Student: The target is a nicotinamide-nucleotide amidohydrolase family protein from Kangiella: MVVTAESCTGGMISAACTNLAGSSQWFDRAFITYSNNAKHEMLGVPMELIEAAGAVSMDVVKSMAKGAYNRAGKGKRIAIAVSGIAGPDGGSEDKPVGTVWFGYAHALGAGAHKLVFAGNRVQVRQQTVEKALELIDSLIEDFA

The starting design is a 63-residue minibinder: SSEEQEKIDDMRDQIYKIMLQVLYERNNEQGSGEIEKAIKKVEERYRRHRRRRRRRLEEEEEQ

Where do they meet?

Tutor: The binder's first helix lies across a mostly helical site. The target offers a hydrophobic patch around L20, W26, L133 and I140, an acidic stretch of E130, E134, D137 and E141, and a more polar end near Q123 and Q126. Every structure and binding outcome here is computed, not measured.

Student: Each mutant faces the best design so far, the incumbent. What does Y16D do in the first helix?

Tutor: Predicted binding is reduced. The tyrosine rests against target D137 and hydrogen-bonds to it, whereas aspartate puts a negative charge beside that acid, so repulsion is a likely cause. Binder R12 also loses its hydrogen bond to the backbone of target D137. Y16 stays.

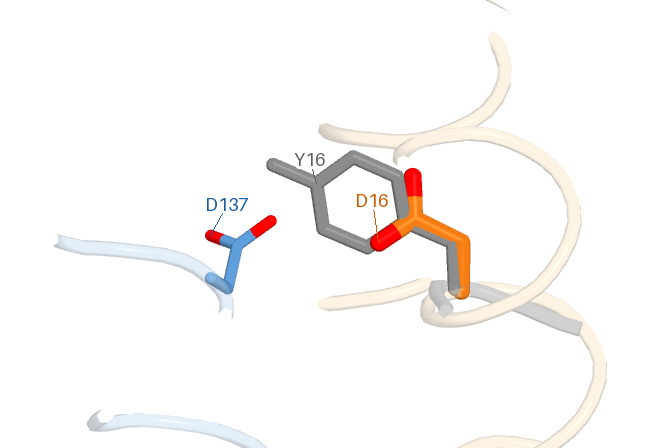
Y16D beside target D137, with the old side chain gray, the new one orange and the target blue. Dashes in these pictures mark polar contacts in a single prediction; the text goes by what most predictions agree on, which may be fewer bonds.

Student: What about K17Q, N28R and E36A together?

Tutor: Predicted binding is unchanged, and none is kept. Glutamine at binder position 17 lies against target L20 as lysine does. Positions 28, in the first helix, and 36, in the second, make no lasting contact with the target before or after.

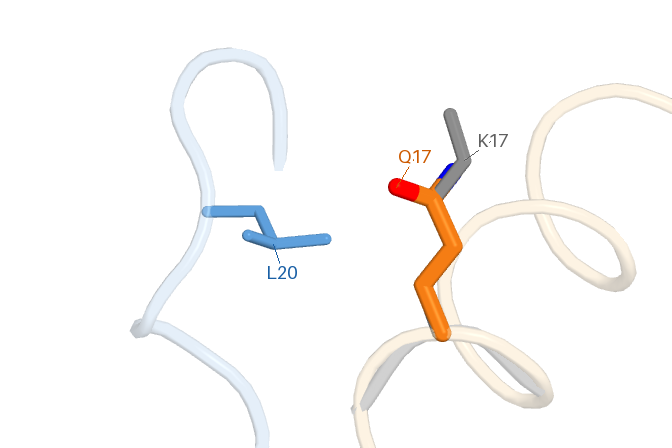
K17Q next to target L20.

Student: And I15T, in the first helix?

Tutor: That mutant ranks far worse. Isoleucine sits against target W26 and I140, while threonine gives up both and meets target D137 instead. A smaller, polar side chain probably covers this hydrophobic patch poorly, so I15 remains.

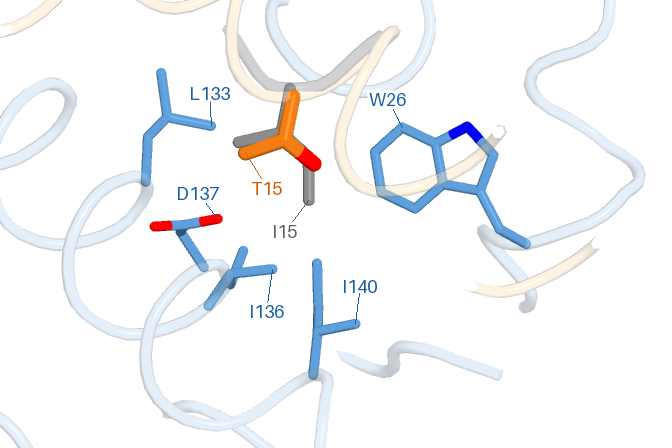
I15T among target W26, L133, I136, D137 and I140.

Student: How do R12K, Y16W and L23D fare as a set?

Tutor: Predicted affinity is much lower, and the set is dropped. In the incumbent, R12 forms salt bridges with target D137 and E141, Y16 bonds to target D137, and L23 leans on target E130. The mutant cannot be placed reliably, so its contacts are unknown. An aspartate near the acidic stretch could be repelled, but no single substitution can be blamed.

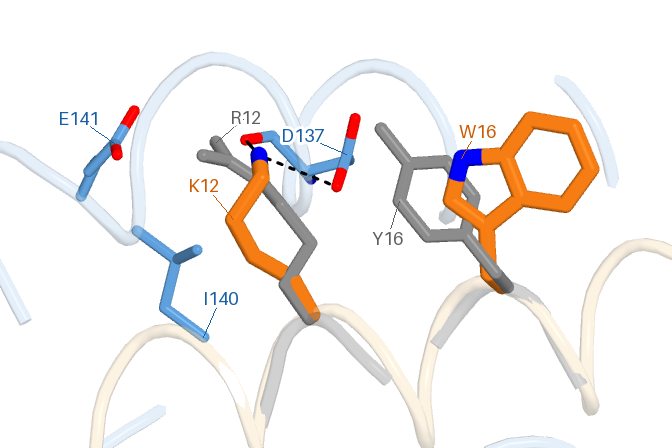
R12K and Y16W with target D137, I140 and E141.

Student: What does K17Q do alone?

Tutor: It ranks about level with the starting design, which remains the incumbent. Either side chain touches target L20, suggesting that this contact does not need a positive charge.

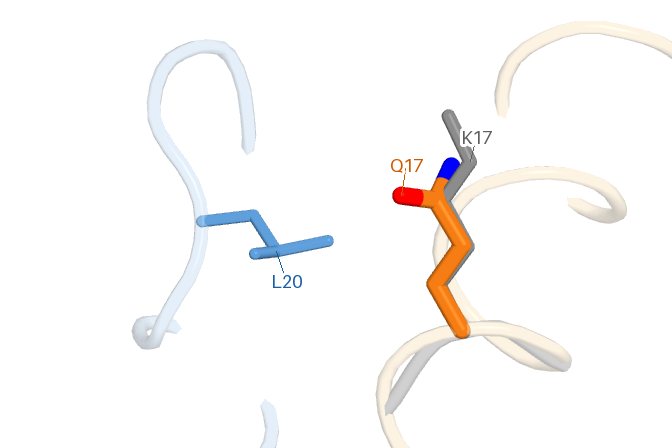
K17Q alongside target L20.

Student: What happens with E4Y, V22N and R52E?

Tutor: Predicted affinity is about the same, so these are left behind. Near the binder's N-terminus, Y4 gains a hydrogen bond to target K76. Binder N22 loses valine's contact with target E130 and only grazes target A16, V129 and L133, while position 52 in the second helix has no steady partner. Gains and losses may cancel, or each may be small.

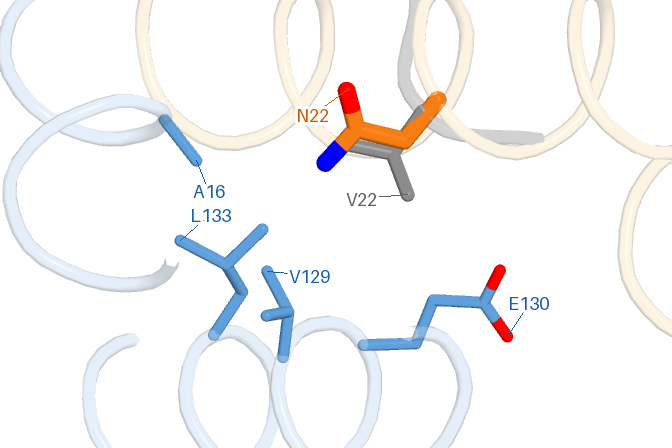
V22N near target A16, V129, E130 and L133.

Student: How about E29Y, at the end of the first helix?

Tutor: Predicted binding is improved, and this mutant becomes the incumbent. Glutamate hydrogen-bonds to target Q126; tyrosine instead bonds to target N120 and lies against V122 and Q123. A broad ring with a polar tip plausibly suits this mixed surface. Binder V22 also gains contact with target V129 and L133, although binder Y16 loses its hydrogen bond to target D137.

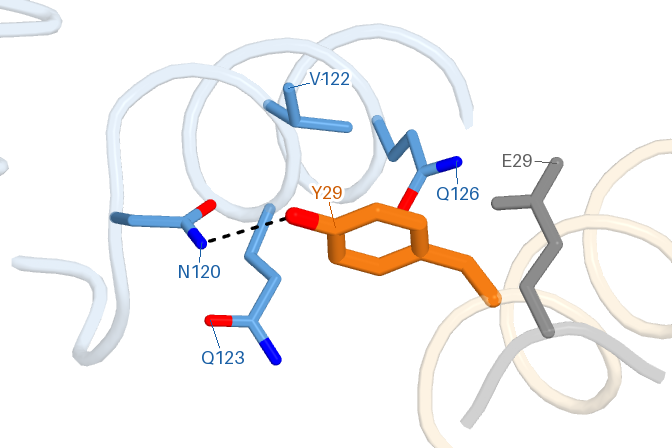
E29Y with target N120, V122, Q123 and Q126.

Student: What does R45H do in the second helix?

Tutor: It ranks worse, so R45 stays. Arginine makes a salt bridge with target D137, whereas histidine finds no stable contact. Being shorter and mostly uncharged, histidine is probably a poor partner for the acidic stretch.

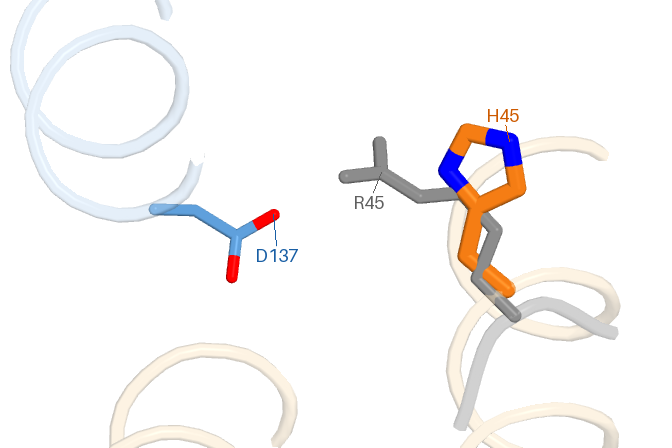
R45H and target D137.

Student: And I15L?

Tutor: Predicted binding is unchanged, and isoleucine is retained. Leucine keeps the contact with target W26 and trades target I140 for I136 and D137. Set beside the threonine result, this suggests that the position needs hydrophobic bulk but allows some freedom of shape.

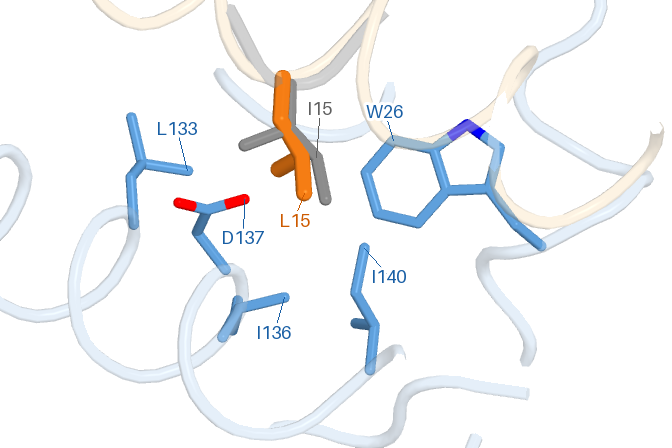
I15L amid target W26, L133, I136, D137 and I140.

Student: What comes of E25M, in the first helix?

Tutor: Predicted affinity is lower, so E25 remains. Both side chains only brush target Q126, which leaves the result unexplained locally. Elsewhere, packing is lost between binder Q14 and target W26, and between binder V22 and target L133, though neither loss is clearly the cause.

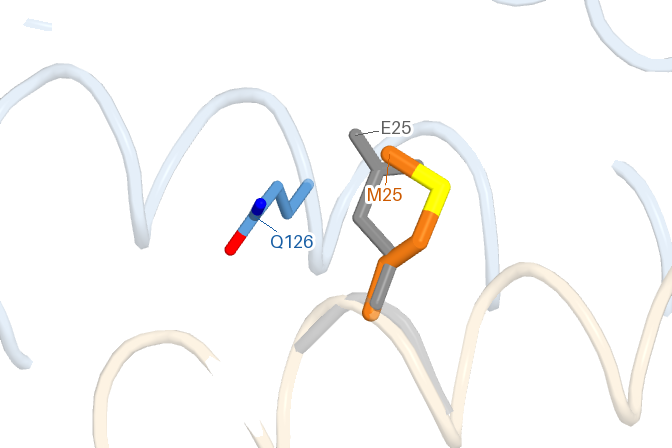
E25M beside target Q126.

Student: What about Q14A?

Tutor: The ranking holds about steady, and the substitution is not adopted. Glutamine touches target L20 and W26 and hydrogen-bonds to both W26 and the backbone of target A21. Alanine keeps only the packing against W26. Those bonds may add little overall, perhaps because polar groups must give up water to form them.

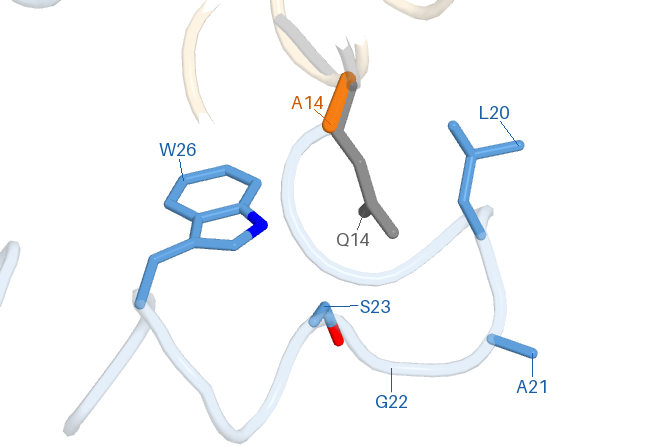
Q14A with target L20, A21, G22, S23 and W26.

Student: How does the combination of K17Q, I18L and Q30H compare?

Tutor: It ranks better, and all three join Y29 in the incumbent. Binder Q17 still meets target L20, and binder L18 nestles among the same target residues as isoleucine: A16, C17, L20, W26 and L133. In the binder's loop, H30 loses glutamine's hydrogen bond to target Q123, while far away binder E4 gains a salt bridge to target K76. Leucine may fit the pocket more comfortably, but the contacts do not settle it. K17Q alone is neutral in the starting design, and the other two are not isolated.

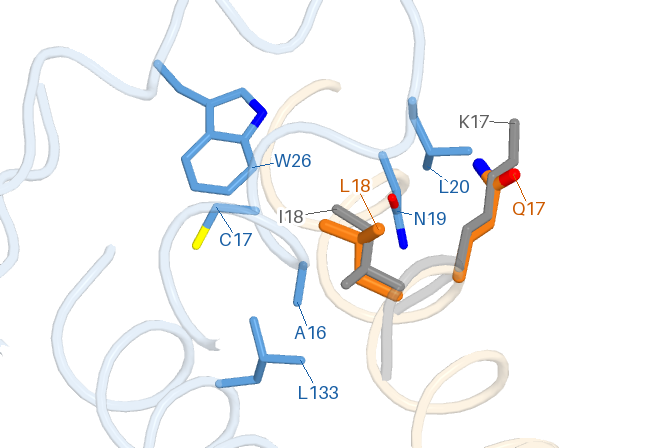
I18L and K17Q with target A16, C17, N19, L20, W26 and L133.

Student: And I8R, early in the first helix?

Tutor: Predicted affinity is higher, so R8 is carried forward. In the incumbent, isoleucine touches target I140 and A144; arginine lies along target I140 and E141, and binder M11 picks up A144. A polar side chain may suit this edge of the site near an acid. However, arginine also approaches the positive target K76, and binder E4 loses its salt bridge there, so the explanation is uncertain.

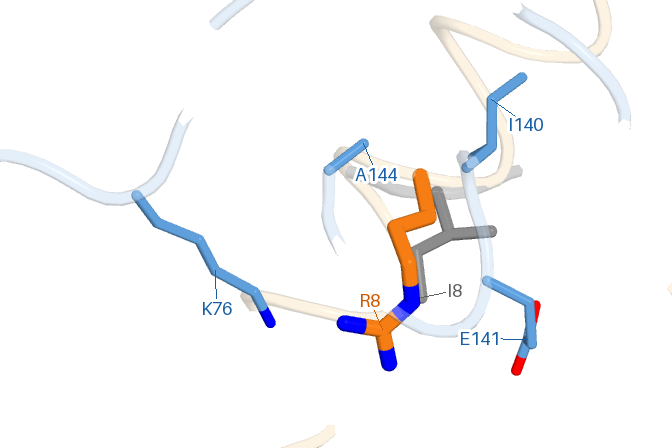
I8R near target K76, I140, E141 and A144.

Student: What do R12D, V22L and R45K do together?

Tutor: Predicted binding is greatly reduced, and the incumbent stands. There, binder R12 pairs with target D137 and E141, binder R45 pairs with target E134 and D137, and binder V22 touches target E130. No trustworthy bound arrangement emerges for the mutant. Reversing the charge at position 12 beside two acids is a plausible cause, though the other substitutions could contribute.

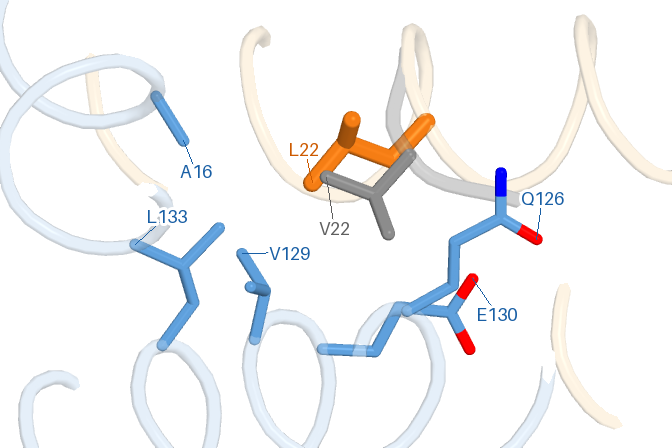
V22L with target A16, Q126, V129, E130 and L133.

Student: How does R8T fare?

Tutor: Predicted affinity is essentially unchanged, and R8 stays. Threonine only skims target I140, giving up the contact with target E141 but also avoiding the like charge of target K76. The advantage over isoleucine may therefore reflect polarity more than anything peculiar to arginine.

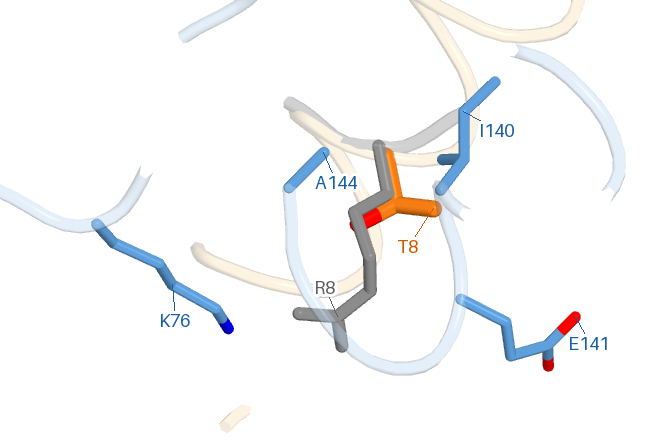
R8T beside target K76, I140, E141 and A144.

Student: And R45K by itself?

Tutor: It ranks about the same, so arginine is kept. Lysine loses the salt bridges to target E134 and D137 and scarcely reaches the latter. Since histidine ranks worse in an earlier incumbent, a positive charge nearby may matter more than an exact pairing. The result also points toward R12D, V22L or a combined effect as the trouble in that triple mutant.

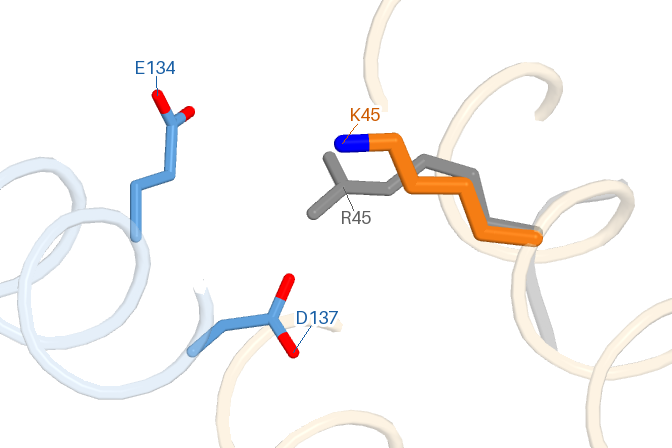
R45K with target E134 and D137.

Student: What happens with Y29E?

Tutor: Predicted binding is reduced, and Y29 stays. Glutamate recovers its hydrogen bond to target Q126 but surrenders the tyrosine's contacts with target N120, V122 and Q123. The preference for tyrosine thus holds in two backgrounds, supporting the idea that its wider coverage helps.

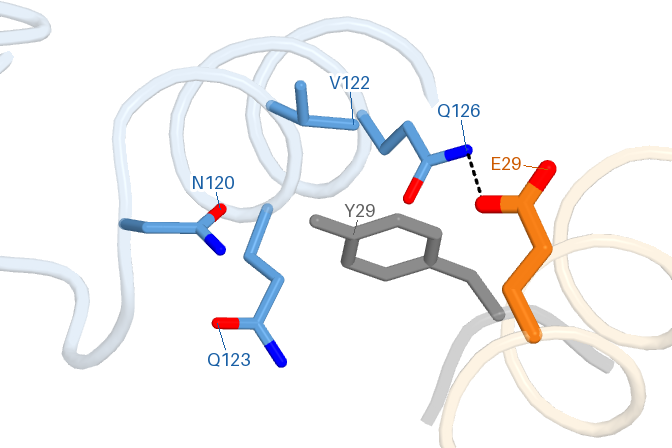
Y29E among target N120, V122, Q123 and Q126.

Student: What about R8L, M11L and Q14A?

Tutor: That mutant ranks far worse and is discarded. Binder L8 makes only glancing contact with target I140 and E141, L11 keeps target W26 and I140 but loses A144, and binder A14 lacks glutamine's hydrogen bonds. Binder R45 also loses its salt bridge to target E134. Q14A alone is neutral in an earlier incumbent, so suspicion falls on the leucines or on the combination.

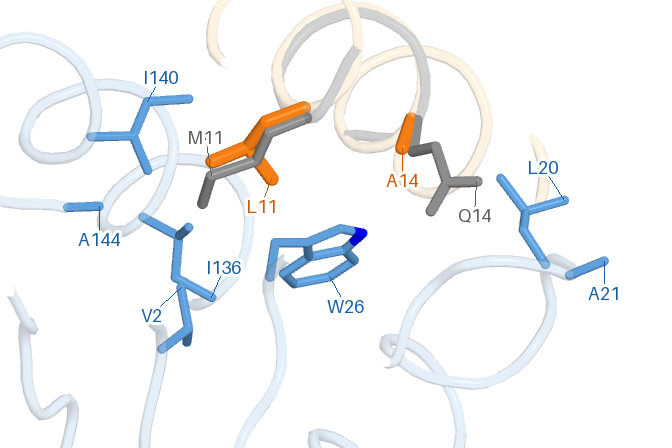
M11L and Q14A with target V2, L20, A21, W26, I136, I140 and A144.

Student: Which design ranks best overall?

Tutor: The one carrying I8R, K17Q, I18L, E29Y and Q30H. It ranks far better than the start, and its interface is predicted with confidence. Its sequence is: SSEEQEKRDDMRDQIYQLMLQVLYERNNYHGSGEIEKAIKKVEERYRRHRRRRRRRLEEEEEQ

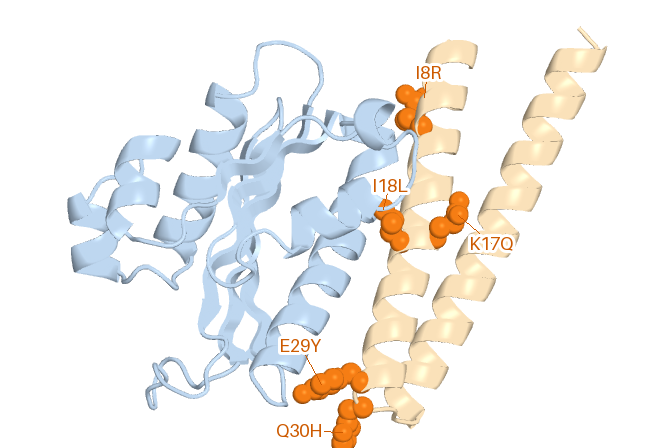
The whole final complex, with the target pale blue, the binder pale orange and side chains that differ from the start as orange spheres.

Student: So what does this target want from a binder?

Tutor: The predictions favor a helix with a hydrophobic center, where binder M11, I15, L18 and M19 cover the target's patch around W26, L133, I136 and I140. Position 15 accepts isoleucine or leucine. At the helix's end, tyrosine is preferred to glutamate at position 29, reaching target N120, V122 and Q123.

They also favor positive charge facing the target's acidic stretch, supplied by binder R12, R26 and R45, with lysine tolerated at 45. The roles of M19 and R26 rest on modeled contacts alone. Binder position 8 does well with arginine or threonine, while 14 tolerates alanine and 17 takes lysine or glutamine.

For predicted affinity, avoid acidic side chains facing target D137 and its neighbors, a small polar residue at binder position 15, methionine at 25, and loss of the positive charge at 45. Changing 8 and 11 to leucine while trimming 14 to alanine is also strongly disfavored.